Designing a nanobody against an ABM domain-containing protein

The target is an ABM domain-containing protein from a Chloroflexia bacterium.

Target sequence: MAVAFVRDIPGVAPEVYDAIVAQMGLDEEPPVGLIVHAAGSFGENTWREIEVWDSREAWETFYRDRIVPAVVRVLVESVLDGPPPPEPEYMDVHDLIQ

Starting nanobody, numbered sequentially along the chain: QVQLQESGGGLVQAGGSLRLSCTASGRIDSDYSMGWFRQAPGKDREFVAAISLSSGSTDNAGSVKGRFTISRDNAKNTVYLQMNSLKPEDTAVYYCAAWKASSDNLGRLTFYWGQGTQVTVSS

Predicted structure:
Amino acid sequence: MAVAFVRDIPGVAPEVYDAIVAQMGLDEEPPVGLIVHAAGSFGENTWREIEVWDSREAWETFYRDRIVPAVVRVLVESVLDGPPPPEPEYMDVHDLIQ
Amino acid sequence: QVQLQESGGGLVQAGGSLRLSCTASGRIDSDYSMGWFRQAPGKDREFVAAISLSSGSTDNAGSVKGRFTISRDNAKNTVYLQMNSLKPEDTAVYYCAAWKASSDNLGRLTFYWGQGTQVTVSS
């Protein structure tokens, strides 16, 4: 079942996001199971990501295997000292139009 | 909850070798990774090497690839950083770290840090 969710990550600047993404090698190895990824600044000090994935498992696998190592390599204080992002509230996708 | 104790730092000549050790205690299991970071004076702390406690997979920063090797002794909850062909640029405080991100902690990443051990490489 495809899932959709929003992540609101306090204290992540666009250049920090870009540095983390650069560690993932997405051009060479695209994310498996990704349907939609949109990311940008939201409000005063929040980075918002909108995610739609083929399954919860596909997202959790990508997070564990690709995102976490990239965050570790970048090692930016605003990522390490800030509060963790909240756990996603997953929505089952009933209808998806692209 | 996780405490980390580094040892093995010191003064060494360029081209020499040194082995750092880090022993973990407290609530650490195979879902953790452990690794090494370093901070030179006036610079940001940077990634050096990591090892997964479940798979044993390792990862190294490009600047130390081929010179530094991370390994583990699961019987002692200890990771090692073997540093060969040391250069003055490797002079820094080296920190051991442990972190966990599992499906149960999705969206959270918490680091535990050691106190650091000084490595000084003289020309």
């Amino acid at each position: 079942m495809a899932v959709a969710f929003v992540r609101d990550i306090p204290g992540v600047a666009p250049e920090v996001y870009d540095a983390i993404v650069a560690q993932m090698g997405l051009d060479e190895e695209p994310p498996v199971g990704l349907i939609v990824h949109a990311a940008g600044s939201f409000g005063e000090n929040t980075w918002r990501e909108i995610e739609v994935w083929d399954s919860r498992e596909a997202w959790e696998t990508f997070y564990r295997d690709r995102i976490v190592p990239a965050v570790v390599r970048v090692l930016v204080e605003s990522v390490l000292d800030g509060p963790p992002p909240p756990e996603p509230e997953y929505m089952d996708v009933h209808d998806l139009i692209q | 909850q996780v405490q980390l104790q580094e040892s093995g730092g010191g003064l060494v000549q360029a081209g020499g070798s040194l082995r750092l050790s880090c022993t973990a205690s407290g609530r650490i299991d195979s879902d953790y990774s452990m690794g090494w970071f370093r901070q030179a004076p006036g610079k940001d702390r940077e990634f050096v090497a990591a090892i997964s406690l479940s798979s044993g997979s390792t990862d190294n920063a490009g600047s130390v690839k081929g010179r530094f090797t991370i390994s583990r002794d699961n019987a002692k909850n200890t990771v090692y950083l073997q540093m060969n062909s040391l250069k003055p640029e490797d002079t820094a405080v080296y920190y051991c770290a442990a972190w966990k991100a599992s499906s149960d902690n999705l969206g959270r990443l918490t680091f535990y840090w050691g106190q650091g051990t000084q490595v000084t490489v003289s020309s």

Every structure, gain, loss and neutral result here is computed rather than measured.

1. Q: What happens when the binder's CDR3 loop takes N105→P, L106→M, L109→G and F111→W together?
A: The modelled interface deteriorates, so the starting design remains the parent sequence. Originally, L106 lies against target W59, Y63 and P88, L109 against target V68 and V71, and F111 against target V72 and L80, while N105 has no lasting contact. The variant cannot be placed reliably. Disturbed hydrophobic packing is plausible, but no single mutation can be blamed.

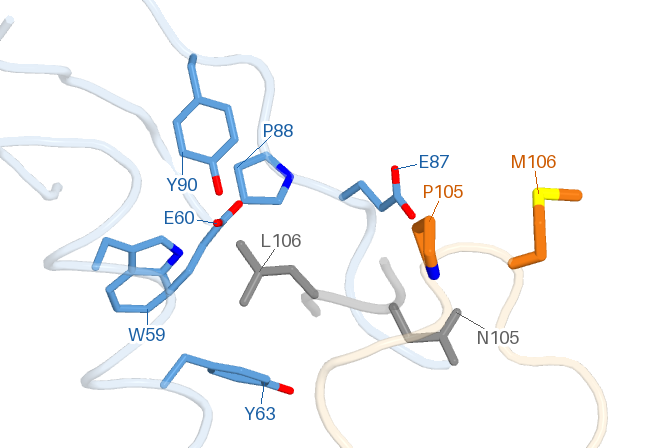
L106→M and N105→P are overlaid on the parent pose near target W59, Y63 and P88, with old side chains gray, new ones orange and target residues blue. Here and below, any dashes link polar atoms that lie close in one sampled model; a bond that most other predictions lack is treated as absent in the text.

2. Q: What does W99→Y in CDR3 do?
A: It is expected to make little difference, and the parent sequence stays. Tryptophan rests on target V72, while tyrosine touches both V72 and V68. Either aromatic ring seems able to cover this hydrophobic part of the target's helical surface.

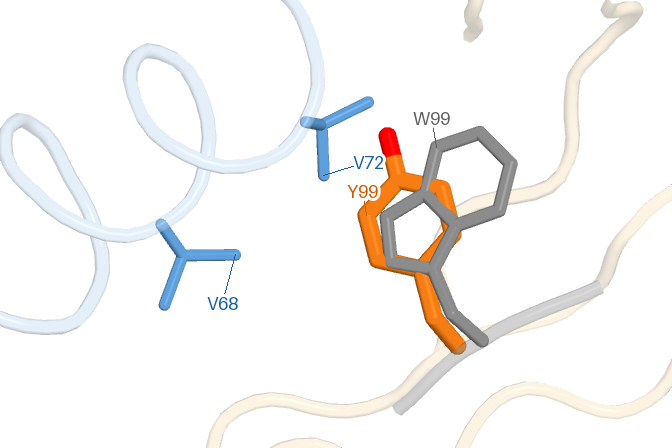
W99→Y is shown beside target V68 and V72.

3. Q: How does D59→N in CDR2 fare?
A: The mutation is expected to hurt and is dropped. Binder D59 forms a salt bridge with target R73, whereas the variant has no dependable pose. Asparagine is similar in size but neutral, which suggests that the negative charge matters.

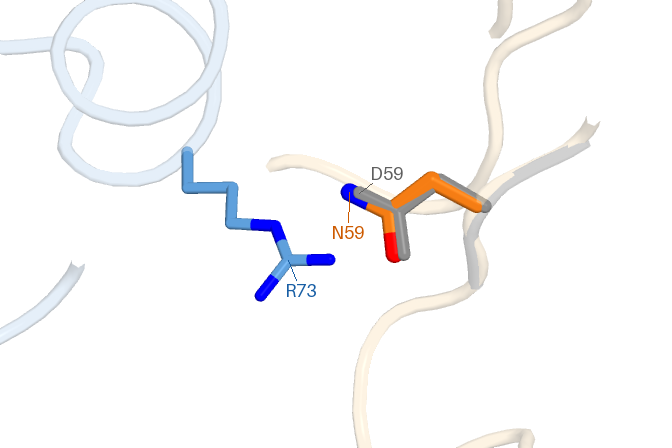
D59→N is overlaid on the parent pose beside target R73.

4. Q: What follows from pairing A101→P with G107→Y in CDR3?
A: The modelled interface improves, and both mutations enter the parent sequence. G107 only grazes target Y63, P84 and P85. Tyrosine hydrogen-bonds to target W59 and Y90 and nestles against W59, Y63, E87 and P88, apparently filling space between helix and loop. P101 gives up alanine's contact with target V68 but may stiffen CDR3. The contacts point toward tyrosine, although this round does not separate the two mutations.

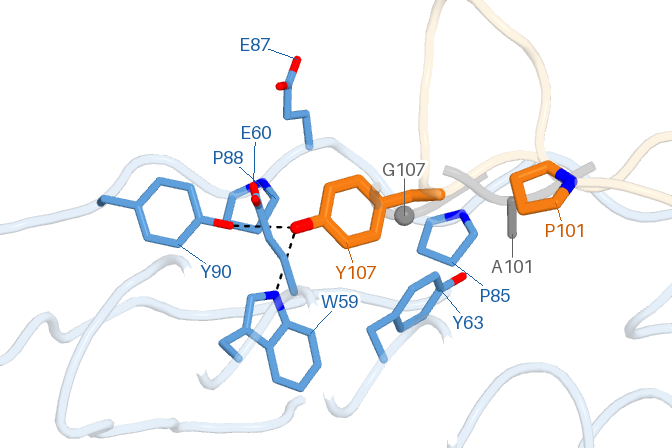
G107→Y and A101→P appear with target W59, Y63, E87, P88 and Y90.

5. Q: What is the effect of T110→V in CDR3?
A: It is expected to help and is carried forward. Neither residue keeps in touch with the target, so contacts do not explain the gain. Valine replaces threonine's hydroxyl with a methyl group, which might suit the loop's own packing.

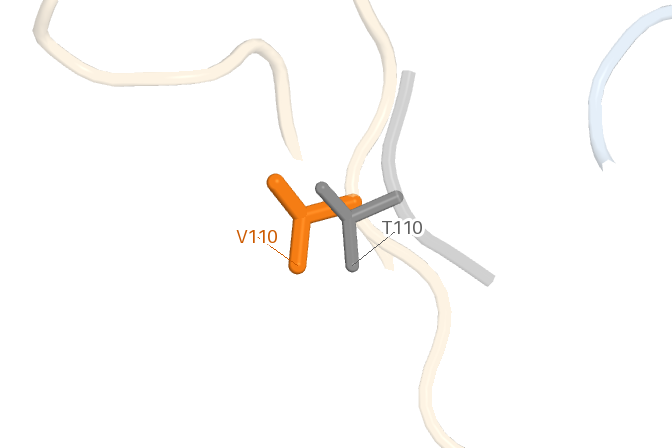
T110→V is shown with no target residue close enough to draw.

6. Q: And K100→R, in the same loop?
A: The modelled interface improves, so R100 joins the parent sequence. Both side chains are positive and neither steadily engages the target, leaving the cause unclear.

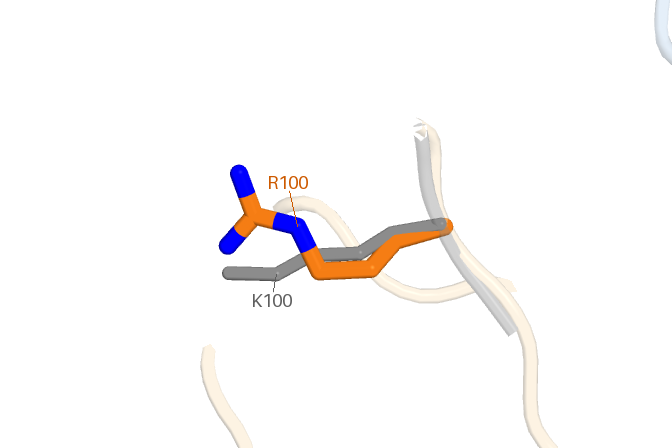
K100→R is shown without any target residue in drawing range.

7. Q: What comes of Y107→N in CDR3?
A: The modelled interface deteriorates sharply, and tyrosine stays. In the parent sequence, Y107 hydrogen-bonds to target W59 and Y90 while leaning on Y63, E87 and P88. The variant's placement is uncertain. Asparagine can also form hydrogen bonds, but probably lacks the reach and broad face this site favors.

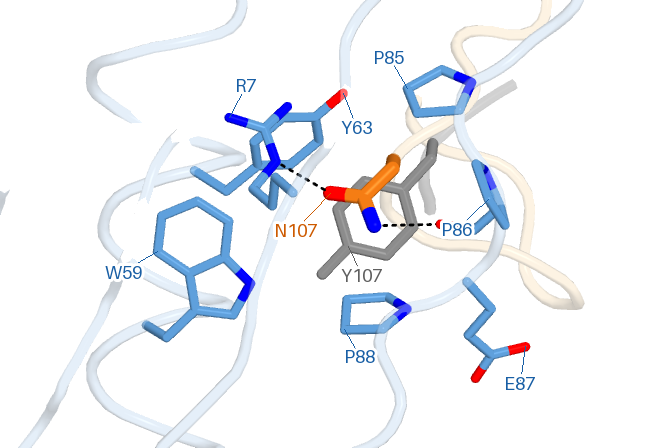
Y107→N appears with target W59, Y63, E87 and P88.

8. Q: Suppose D59→S in CDR2 accompanies Y107→R, R108→P and L109→A in CDR3: what then?
A: The set is expected to hurt greatly and is discarded. It replaces the binder's salt-bridge partner for target R73, its ring beside target W59 and Y90, and the side chains resting on target P84 and V68. No trustworthy pose emerges. Several supports may fail together, and their shares cannot be separated.

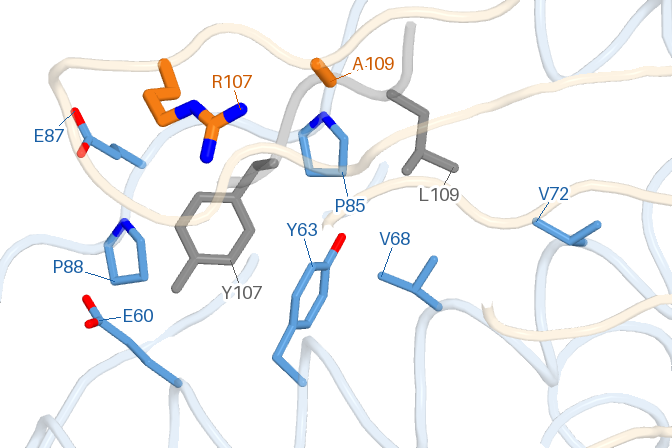
Y107→R and L109→A are overlaid on the parent pose near target Y63, V68, V72 and P88.

9. Q: How does the binder respond to Y107→W?
A: Its modelled interface deteriorates severely, and the parent sequence stands. The binder shifts, and tryptophan merely brushes target R7 in place of tyrosine's hydrogen bonds and packing. Binder L106 also loses target R64, and binder F111 loses target V72. The larger ring may not fit where tyrosine sits.

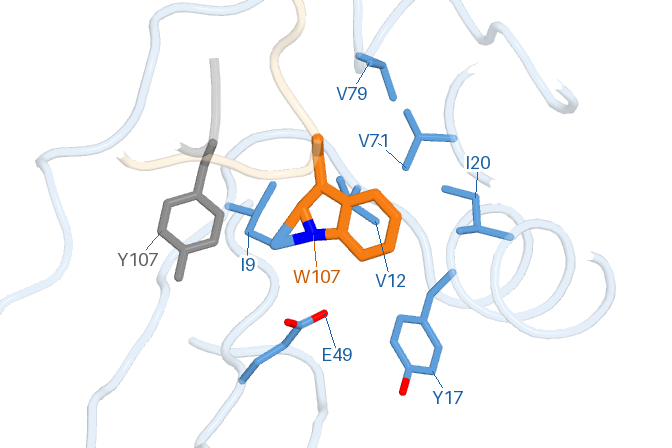
Y107→W is shown with the old binder overlaid on the new pose, near target I9, V12, Y17 and I20.

10. Q: What about S55→D in CDR2 with W99→Y, S103→D and Y107→F in CDR3?
A: Together they are expected to hurt badly, and none is kept. Binder positions 55 and 103 have no stable target contact before or after, and position 99 still touches target V72. F107 retains the ring packing and makes a backbone hydrogen bond with target Y63, but the hydrogen bonds to target W59 and Y90 disappear. Binder F111 also loses target V72. The missing hydroxyl is a suspect, though the added charges could contribute.

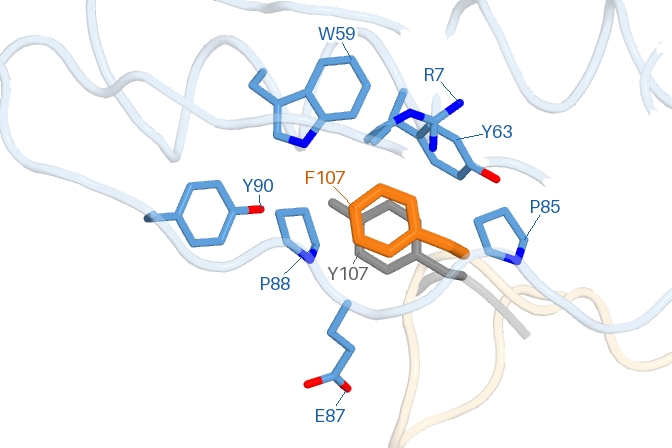
Y107→F is drawn among target W59, Y63, P88 and Y90.

11. Q: Where does W99→S in CDR3 lead?
A: The modelled interface deteriorates markedly, so W99 remains. Its ring covers target V72, while the serine variant finds no reliable pose. Since tyrosine is tolerated here, a small polar side chain probably offers too little hydrophobic surface.

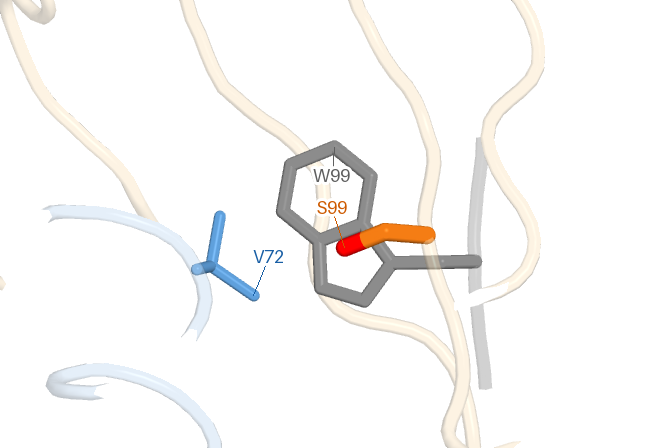
W99→S is shown beside target V72.

12. Q: What does L109→Y do in CDR3?
A: It is expected to hurt substantially and is set aside. Leucine sits against target V68, and the variant's contacts cannot be assigned with confidence. Either the ring's bulk or its polar hydroxyl could be unwelcome there.

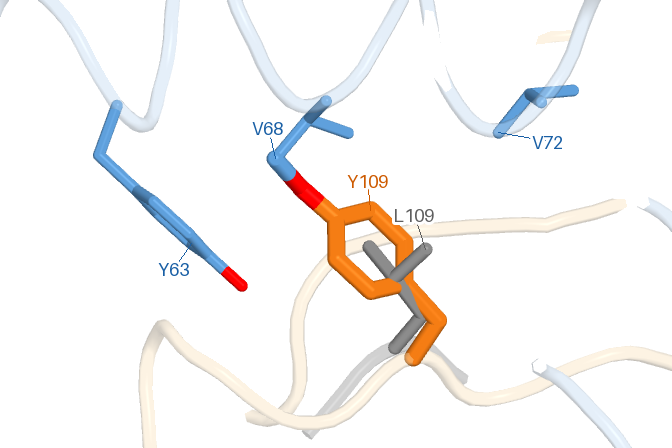
L109→Y appears with target Y63, V68 and V72.

13. Q: And L109→F at the same binder position?
A: Again the modelled interface deteriorates steeply, and leucine stays. Its contact with target V68 gives way to an uncertain pose. Phenylalanine has no hydroxyl, so the size and flat shape of a ring better explain both results.

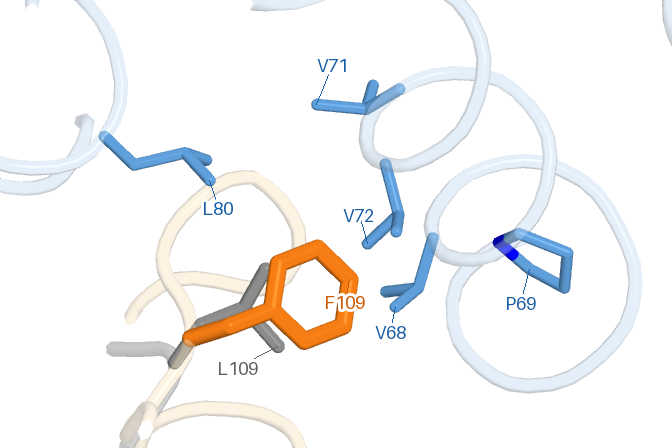
L109→F is overlaid on the parent pose near target V68, V71 and V72.

14. Q: What happens with the binder's Y107→F alone?
A: This mutation is expected to hurt greatly and is not retained. Phenylalanine lies against target W59, Y63, E87 and P88, with a backbone hydrogen bond to Y63, but lacks tyrosine's hydrogen bonds to target W59 and Y90. Only the hydroxyl is removed, so those bonds appear crucial. Their loss could be enough to explain round 10.

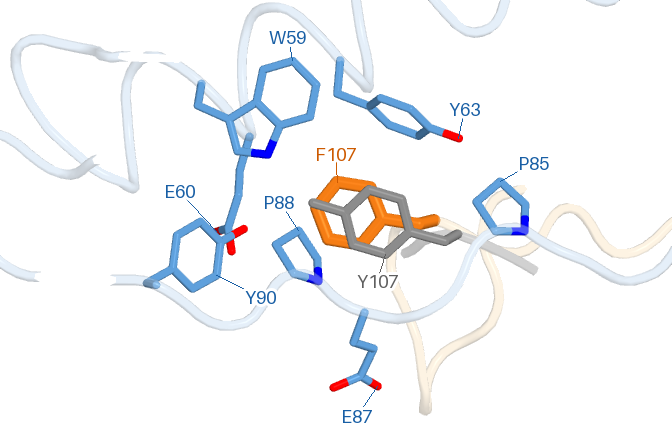
Y107→F is shown with target W59, Y63, E87, P88 and Y90.

15. Q: How does L106→M in CDR3 fare by itself?
A: The modelled interface holds about level, and the parent sequence keeps leucine. Methionine preserves contact with target E60 and Y63 but not R64, and binder F111 loses target V72. A flexible hydrophobic chain seems an adequate substitute, suggesting that the other mutations matter more in round 1, although the parent sequence differs.

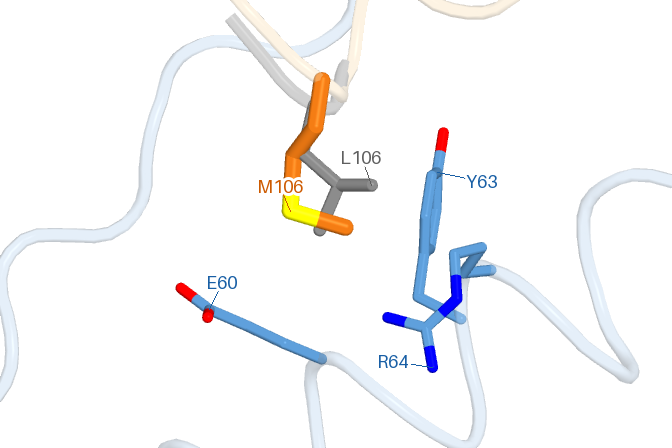
L106→M appears beside target E60, Y63 and R64.

16. Q: What results from D31→S and S33→T in CDR1, S54→G in CDR2 and W99→Y in CDR3?
A: The modelled interface improves, and all four are carried forward. Binder positions 31, 33 and 54 make no persistent target contact in either form, and Y99 rests on target V72 as tryptophan does. The contacts leave the gain unexplained. W99→Y alone is neutral in an earlier parent sequence, so the other mutations or the combination may act indirectly, perhaps through loop shape.

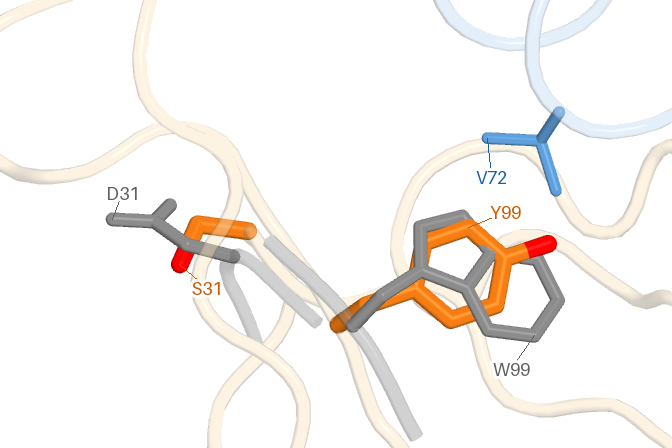
W99→Y and D31→S are shown with target V72.

The best design comes from round 16, and its confidently modelled interface improves greatly on the start. It carries D31→S, S33→T, S54→G, W99→Y, K100→R, A101→P, G107→Y and T110→V.

Final sequence: QVQLQESGGGLVQAGGSLRLSCTASGRIDSSYTMGWFRQAPGKDREFVAAISLGSGSTDNAGSVKGRFTISRDNAKNTVYLQMNSLKPEDTAVYYCAAYRPSSDNLYRLVFYWGQGTQVTVSS

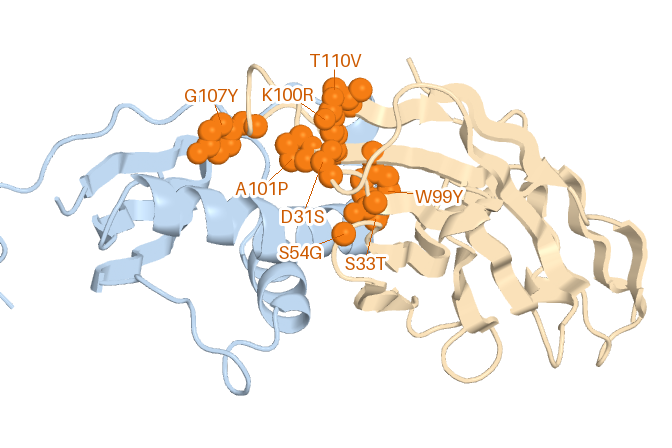
The final complex shows the target in pale blue and the binder in pale orange, with side chains that differ from the start as orange spheres.

What does this target want from a binder? The predictions favor tyrosine at binder position 107, with its ring against target Y63, P85, E87 and P88 and its hydroxyl available to target W59 and Y90. They also favor aspartate at binder position 59, opposite target R73, and leucine at 109, against target V68 and V79. Binder position 99 suits tryptophan or tyrosine over target V72, while 106 accepts leucine or methionine. Binder F37, F111 and W113 cover the hydrophobic stretch of target V72, V76, V79 and L80, though none is tested alone. Loop positions without direct contacts also offer predicted gains.

The predictions argue against neutralizing binder D59, shrinking position 99 to serine, placing phenylalanine or tyrosine at 109, or exchanging Y107 even for another aromatic residue.